Client: The target is flagellar protein FliS from Clostridiaceae: MESGNNIKNAEYIDKIDIVQKYIEKAWKSFILCEFDSGMKYFGNIMAGLDEIITCIANINNKLKLNININYMLEILQKLEKSITIKDYVYSADLLKYEIDPILRKWKELLA

The starting nanobody, numbered sequentially like the target, is: QVQLQESGGGLVQAGGSLRLSCTTSGFGLRVLPSSWFRQAPGEEREFVGAINNIDGSTDYADSVKGRFTISRDNAKNTFYLQMNSLKTEDTAVYYCAKGRSITRSYSASGYDYWGQGTQVTVSS

This is the structural model for those sequences.
Amino acid sequence: MESGNNIKNAEYIDKIDIVQKYIEKAWKSFILCEFDSGMKYFGNIMAGLDEIITCIANINNKLKLNININYMLEILQKLEKSITIKDYVYSADLLKYEIDPILRKWKELLA
Amino acid sequence: QVQLQESGGGLVQAGGSLRLSCTTSGFGLRVLPSSWFRQAPGEEREFVGAINNIDGSTDYADSVKGRFTISRDNAKNTFYLQMNSLKTEDTAVYYCAKGRSITRSYSASGYDYWGQGTQVTVSS
Repeated sequence: MESGNNIKNAEYIDKIDIVQKYIEKAWKSFILCEFDSGMKYFGNIMAGLDEIITCIANINNKLKLNININYMLEILQKLEKSITIKDYVYSADLLKYEIDPILRKWKELLA
Repeated sequence: QVQLQESGGGLVQAGGSLRLSCTTSGFGLRVLPSSWFRQAPGEEREFVGAINNIDGSTDYADSVKGRFTISRDNAKNTFYLQMNSLKTEDTAVYYCAKGRSITRSYSASGYDYWGQGTQVTVSS
């Protein structure tokens, strides 16, 4: 019976949706120079991504889907460096224009 | 920033056992491989073992295979090195590390994040 897998995929699709909403909020906060709010949303993004990446890595390994998870990890290393030096414009760009599109593709794979 | 903290080192008699812990914090992703290295005085860091955090598989240096076991507790963001049947040649500073990519490496250059080290001394 495959209903357990379908329920788990739906839960991760919902988690991706939540992270994408936080990306939009963080992006707006950083662009508007509201850095305390932006960093709060950033914290929620990182916690959600940890769960999502673990799920995607398991699915990719189990189903041999050839997803390039290391590409996301490389972007996250750039984001960590950017946040550390407080380059919030570059951080917002990485979230909105690099991470969010990857999450959209992953959501399609889980559907 | 990813931060790693080792604990559990100390002095132990040959044939004894010791359990090291490595707690990760900060930007550390649980999916990245976890490894243990060691360094004796005057030597380079030597691979001890690693765990693939996607499937839980482990691999070990030949010198410790069968005596050392890596395990993890993802809820605590902690991984462990259980060292049994210790020998004097196991004396070293032990370091935990987290990988750069999801593929584990036998080389120190494959790991971006390191702990400060914990001393293990095995007396005869």

Consultant: Every structure and outcome here is computed, not measured.

Client: Would mutating the binder's glycine 28 to aspartate and leucine 29 to phenylalanine help or hurt the interaction?

Consultant: Help, greatly, in the prediction. In CDR1, Leu29 rests against only the target's Asp50, whereas Phe29 also reaches Leu49, Ile53, Leu73 and Leu76. Binder position 28 goes from no lasting contact to grazing target Asp50. A ring covering hydrophobic helical surface is the likelier contributor, though the mutations aren't separated. Both enter the reference, the best design so far, on which each step builds.

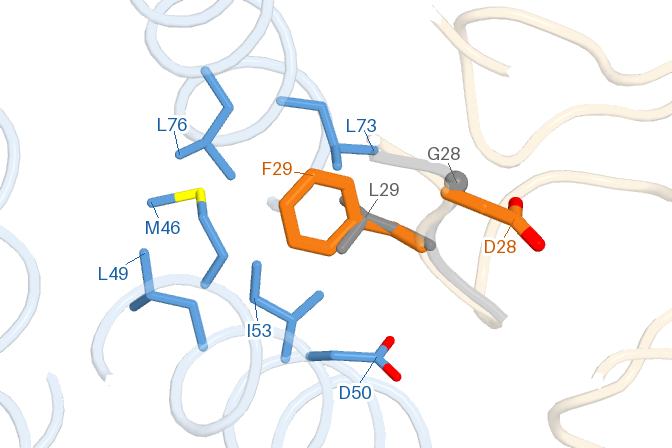
Leucine 29 to phenylalanine and glycine 28 to aspartate, old side chains gray and new orange, with target Asp50, Ile53 and Leu73 blue. The close-ups each come from a single predicted structure, whose polar contacts are dashed; the discussion ignores those that don't recur across predictions.

Client: Should valine 31 to isoleucine and arginine 100 to lysine go into the affinity-maturation round?

Consultant: No; they are predicted to undermine binding. Ile31 keeps the target's Ile53 and Thr54 but trades Leu73 for Ala57. In CDR3, Arg100's backbone hydrogen bond with target Gln77 gives way to glancing contacts. Either could be responsible, and the reference stands.

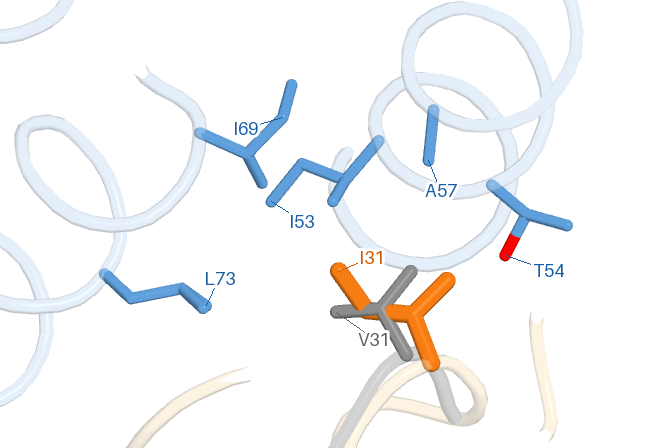
Valine 31 to isoleucine, near target Ile53, Thr54 and Ala57.

Client: Is valine 31 to aspartate with tyrosine 113 to histidine an upgrade?

Consultant: No, a large predicted downgrade. Val31 lies against the target's Ile53, Thr54 and Leu73, and Tyr113 in CDR3 hydrogen-bonds to its Glu80. The variant can't be placed reliably, so a penalty for burying charge is only an inference.

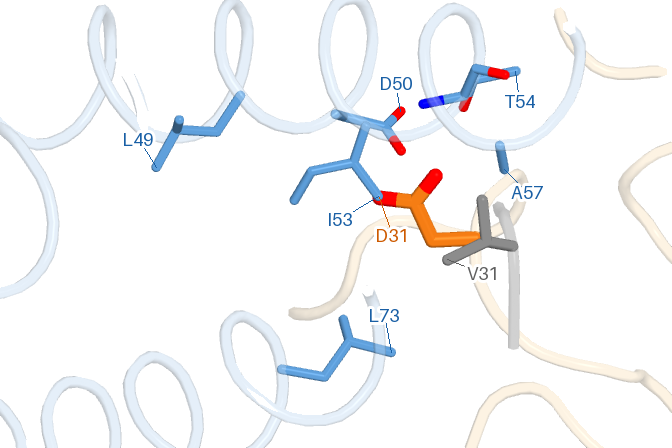
Valine 31 to aspartate, overlaid on the reference pose near target Asp50 and Ile53.

Client: Consider valine 31 to lysine, arginine 100 to methionine and isoleucine 102 to tyrosine. Do they raise, lower or preserve binding?

Consultant: They lower predicted binding sharply. In the reference, CDR3's Ile102 sits against target Ile69 and makes a backbone hydrogen bond with Asn70. Tyrosine might crowd that spot, and lysine may dislike Val31's largely nonpolar surroundings, but no trustworthy pose emerges to check.

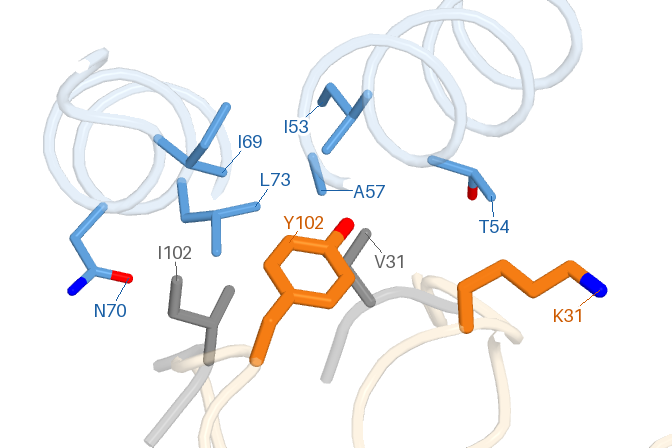
Isoleucine 102 to tyrosine and valine 31 to lysine, with target Ile53, Ile69 and Asn70.

Client: How's binding affected by phenylalanine 29 to leucine and valine 31 to threonine?

Consultant: Very negatively, as modelled. Both original side chains touch the target's Ile53 and Leu73. Removing the ring and adding a hydroxyl plausibly weakens this hydrophobic cluster, though the new contacts are uncertain.

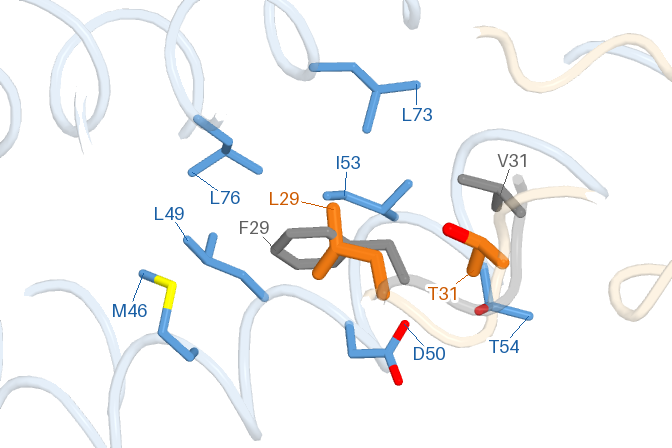
Phenylalanine 29 to leucine and valine 31 to threonine, with target Ile53, Leu73 and Leu76.

Client: Would arginine 30 to serine and threonine 103 to aspartate help or hurt?

Consultant: Help, by prediction. Ser30 gives up arginine's salt bridge and packing with target Asp50, but keeps the backbone hydrogen bond and adds another hydrogen bond there. Asp103 hydrogen-bonds to target Asn70, where threonine had no stable partner. Short polar groups seem to suit these spots, although Val31 leaves target Leu73. Both mutations join the reference.

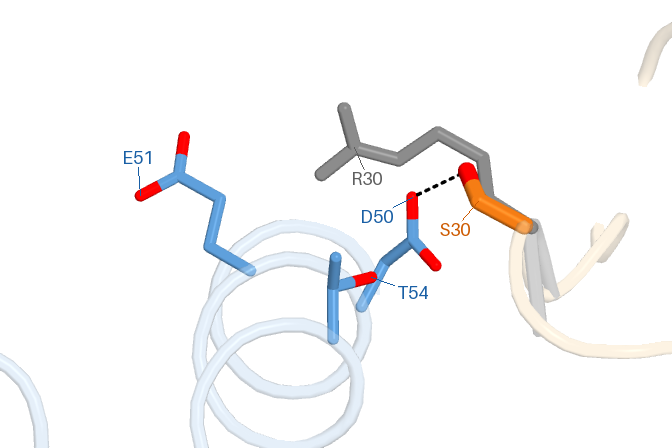
Arginine 30 to serine, near target Asp50, Glu51 and Thr54.

Client: Should arginine 100 to lysine, serine 101 to arginine and arginine 104 to isoleucine go into the maturation round?

Consultant: Yes; they are expected to boost binding. Ser101 only brushes the target, while Arg101 lies along its Asn70 and forms a salt bridge with Glu74, a plausible source of the gain. Lys100 settles against target Gln77, though near the like-charged Lys81. Position 104 has no steady contact either way. The binder's Phe27 gains target Leu76, and its Phe29 loses target Leu49. The reference takes all three mutations.

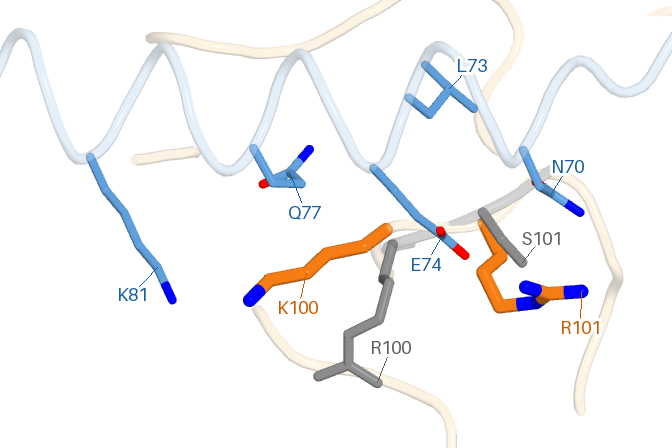
Arginine 100 to lysine and serine 101 to arginine, with target Asn70, Glu74, Gln77 and Lys81.

Client: Is aspartate 28 to leucine, with valine 31 to leucine and isoleucine 104 to arginine, an upgrade?

Consultant: No, a steep computed downgrade, without a dependable pose. Of these residues, only Val31 steadily touches the target in the reference, at Ile53 and Thr54, so leucine's extra bulk there is a suspect.

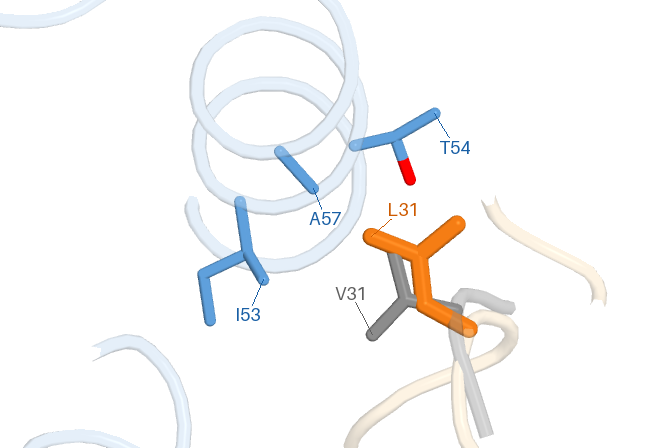
Valine 31 to leucine, overlaid on the reference pose near target Ile53 and Thr54.

Client: Consider phenylalanine 27 to histidine and isoleucine 54 to methionine. Do they raise, lower or preserve binding?

Consultant: They lower modelled binding substantially. His27 in CDR1 keeps the target's Phe42 and Met46 but loses Leu76 and Glu80. Met54 in CDR2 keeps target Ala57 but loses Asn61. The smaller, more polar ring probably covers its patch less well, and added packing by binder Phe29 doesn't compensate.

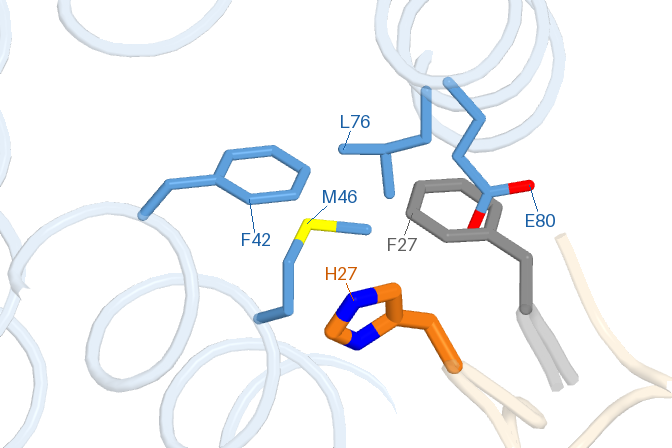
Phenylalanine 27 to histidine, with target Phe42, Met46, Leu76 and Glu80.

Client: How's binding affected by proline 33 to alanine and serine 107 to aspartate?

Consultant: Negatively, in the prediction. Neither position, in CDR1 and CDR3 respectively, engages the target before or after, and nearby CDR1 residues actually gain packing. The contacts don't explain this result.

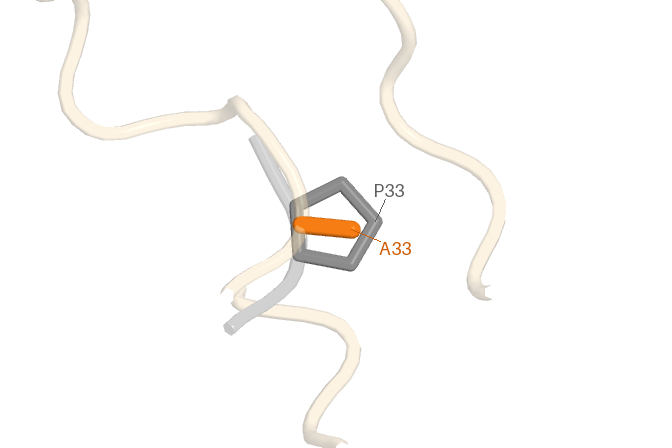
Proline 33 to alanine, with no target residue close enough to draw.

Client: Would phenylalanine 27 to leucine and aspartate 103 to glycine help or hurt?

Consultant: Hurt badly, as computed. The mutations remove the ring lying against target Phe42, Met46, Leu76 and Glu80, and the carboxylate bonding to Asn70. Either loss could matter; the variant's placement is unresolved.

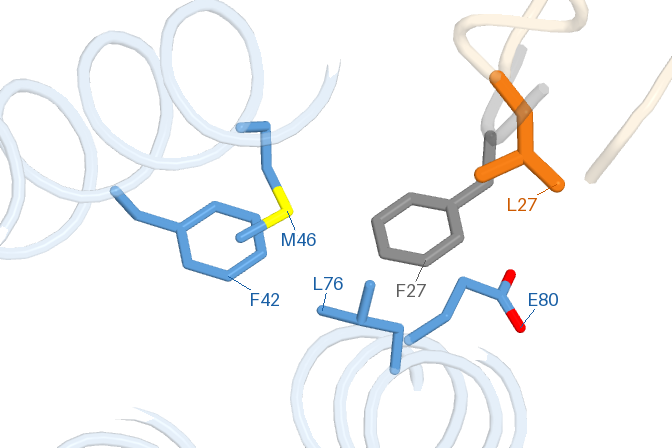
Phenylalanine 27 to leucine, overlaid on the reference pose near target Phe42 and Met46.

Client: Should phenylalanine 29 to leucine and aspartate 112 to serine go into the maturation round?

Consultant: No; they are predicted to undermine binding severely. Leu29 retains target Asp50 but loses Ile53, Leu73 and Leu76. Position 112 in CDR3 has no steady contact in either form, which points toward the missing ring. Elsewhere, Tyr113 gains a hydrogen bond to target Glu80, and Lys100 slips off target Gln77.

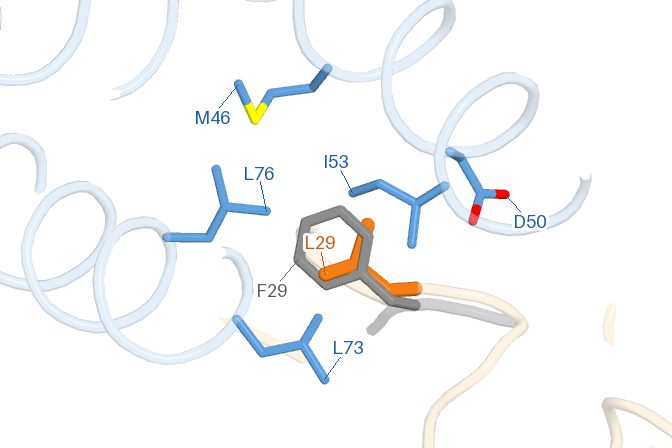
Phenylalanine 29 to leucine, with target Asp50, Ile53, Leu73 and Leu76.

Client: Is phenylalanine 29 to arginine with leucine 32 to isoleucine an upgrade?

Consultant: No, a predicted downgrade. Of the ring's target partners, Arg29 keeps only Leu73, which binder residue 32 skims either way. Arg101's salt bridge to target Glu74 also disappears. A flexible, charged chain seems a poorer cover for this patch.

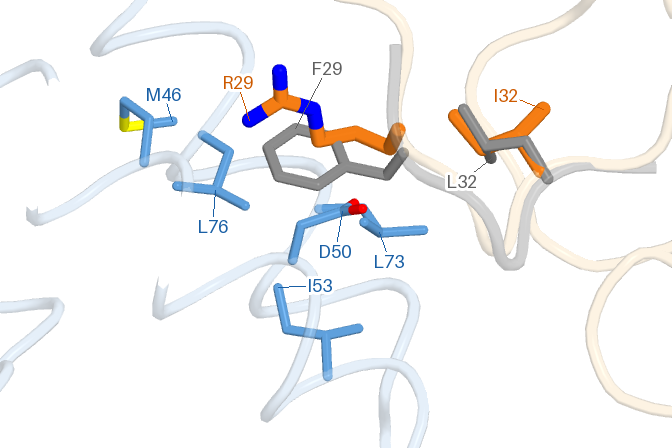
Phenylalanine 29 to arginine and leucine 32 to isoleucine, with target Asp50, Ile53 and Leu73.

Client: Consider isoleucine 54 to serine, arginine 101 to asparagine and isoleucine 102 to alanine. What happens to binding?

Consultant: Predicted binding drops steeply. Each shorter side chain loses something on the target: Ser54 the packing against Ala57 and Asn61, Asn101 the Glu74 salt bridge, and Ala102 the Ile69 contact. Their shares can't be separated.

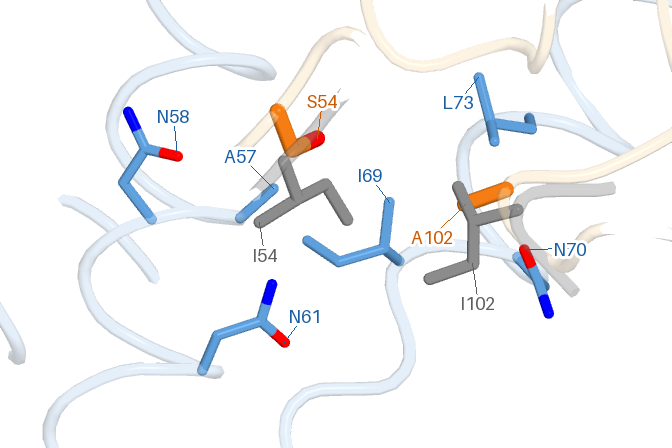
Isoleucine 102 to alanine and isoleucine 54 to serine, with target Ala57, Asn61 and Ile69.

Client: How's binding affected by isoleucine 102 to tryptophan and aspartate 103 to glutamate?

Consultant: Very negatively, by prediction. Contacts with target Ile69 and Asn70 survive, but the binder's Phe27, Phe29 and Ile54 lose target Leu76, Leu73 and Asn61 respectively, while other contacts form. The larger residues may shift how the whole binder sits.

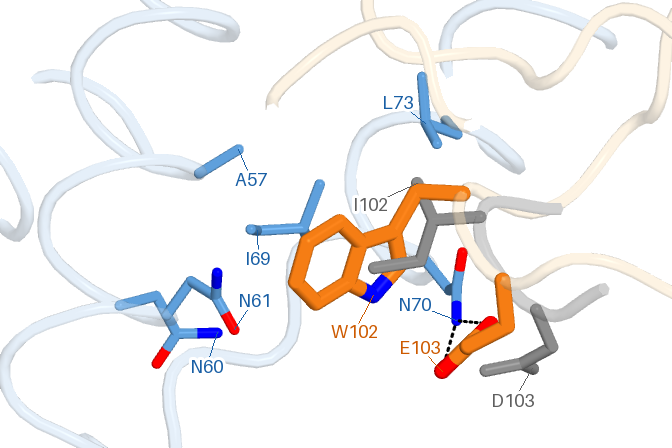
Isoleucine 102 to tryptophan and aspartate 103 to glutamate, with target Asn61, Ile69 and Asn70.

Client: Would valine 31 to isoleucine and isoleucine 102 to leucine help or hurt?

Consultant: Hurt considerably, as modelled. Both keep their contacts and add target Leu73, yet the binder's Phe29 loses that residue, and Asp103 loses its hydrogen bond to target Asn70. The new packing may displace more useful interactions.

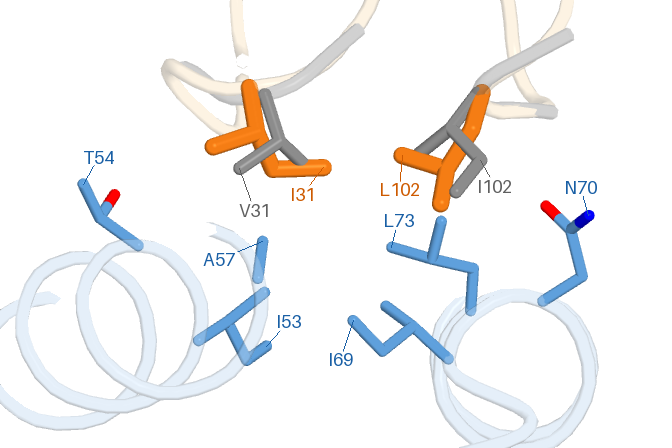
Valine 31 to isoleucine and isoleucine 102 to leucine, with target Ile53, Ile69 and Leu73.

Client: Should phenylalanine 29 to lysine, lysine 100 to leucine and isoleucine 102 to valine go into the maturation round?

Consultant: No; expected binding is far weaker. Lys29 keeps target Leu73 and Leu76 but loses Asp50 and Ile53, and Val102 falls short of target Ile69. Leu100 still meets target Gln77 and removes the like-charge pairing with Lys81, but any benefit appears outweighed.

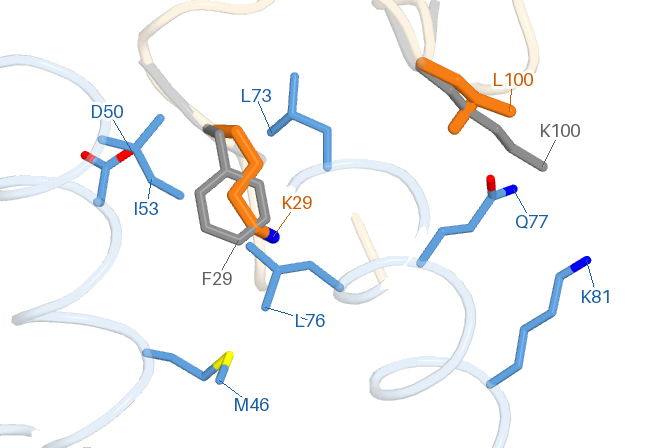
Phenylalanine 29 to lysine and lysine 100 to leucine, with target Ile53, Gln77 and Lys81.

Client: Is phenylalanine 29 to valine with aspartate 103 to histidine an upgrade?

Consultant: No, a major predicted downgrade. Valine is probably too short to span target Ile53, Leu73 and Leu76, and histidine may not reproduce the bond to Asn70. With no credible pose, both ideas remain conjecture.

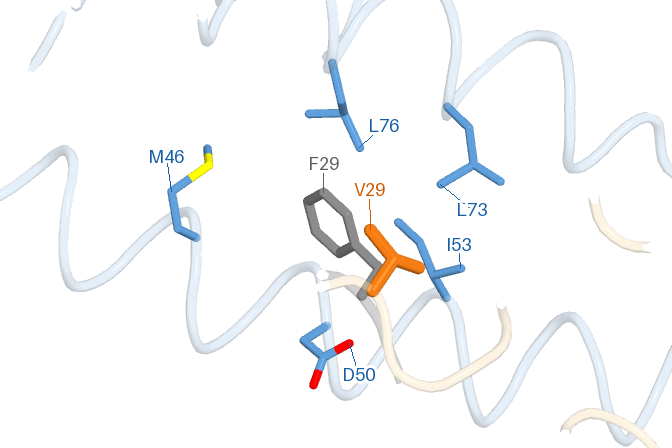
Phenylalanine 29 to valine, overlaid on the reference pose near target Ile53, Leu73 and Leu76.

Client: Which design comes out best?

Consultant: The reference from step seven, with Asp28, Phe29, Ser30, Lys100, Arg101, Asp103 and Ile104. Its modelled interface is confident, and its predicted binding far exceeds the start's.

Its sequence is: QVQLQESGGGLVQAGGSLRLSCTTSGFDFSVLPSSWFRQAPGEEREFVGAINNIDGSTDYADSVKGRFTISRDNAKNTFYLQMNSLKTEDTAVYYCAKGKRIDISYSASGYDYWGQGTQVTVSS

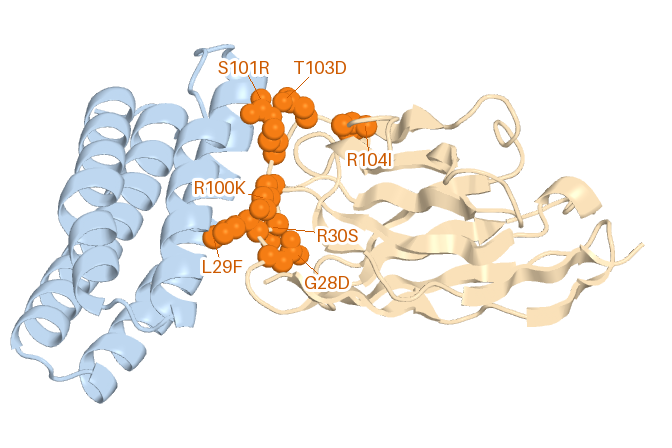
The final complex, target pale blue and binder pale orange, with side chains that differ from the start as orange spheres.

Client: What does this target want from a binder?

Consultant: The predictions favor phenylalanines at binder positions 27 and 29, covering the target's hydrophobic Phe42, Met46, Ile53, Leu73 and Leu76. Alongside them, they favor closely fitted branched residues: Val31 on target Ile53 and Thr54, Ile54 on target Ala57 and Asn61, and Ile102 on target Ile69. Polar partners complete the site, with Ser30 at target Asp50, Arg101 at target Glu74, Asp103 at target Asn70, and Lys100 and Tyr113 at target Gln77.

They argue against shrinking the aromatics or making them polar or charged, enlarging or adding polarity to Val31, and replacing Ile102 even conservatively. Every step combines mutations, so these individual preferences are inferences, with Phe29 the best supported.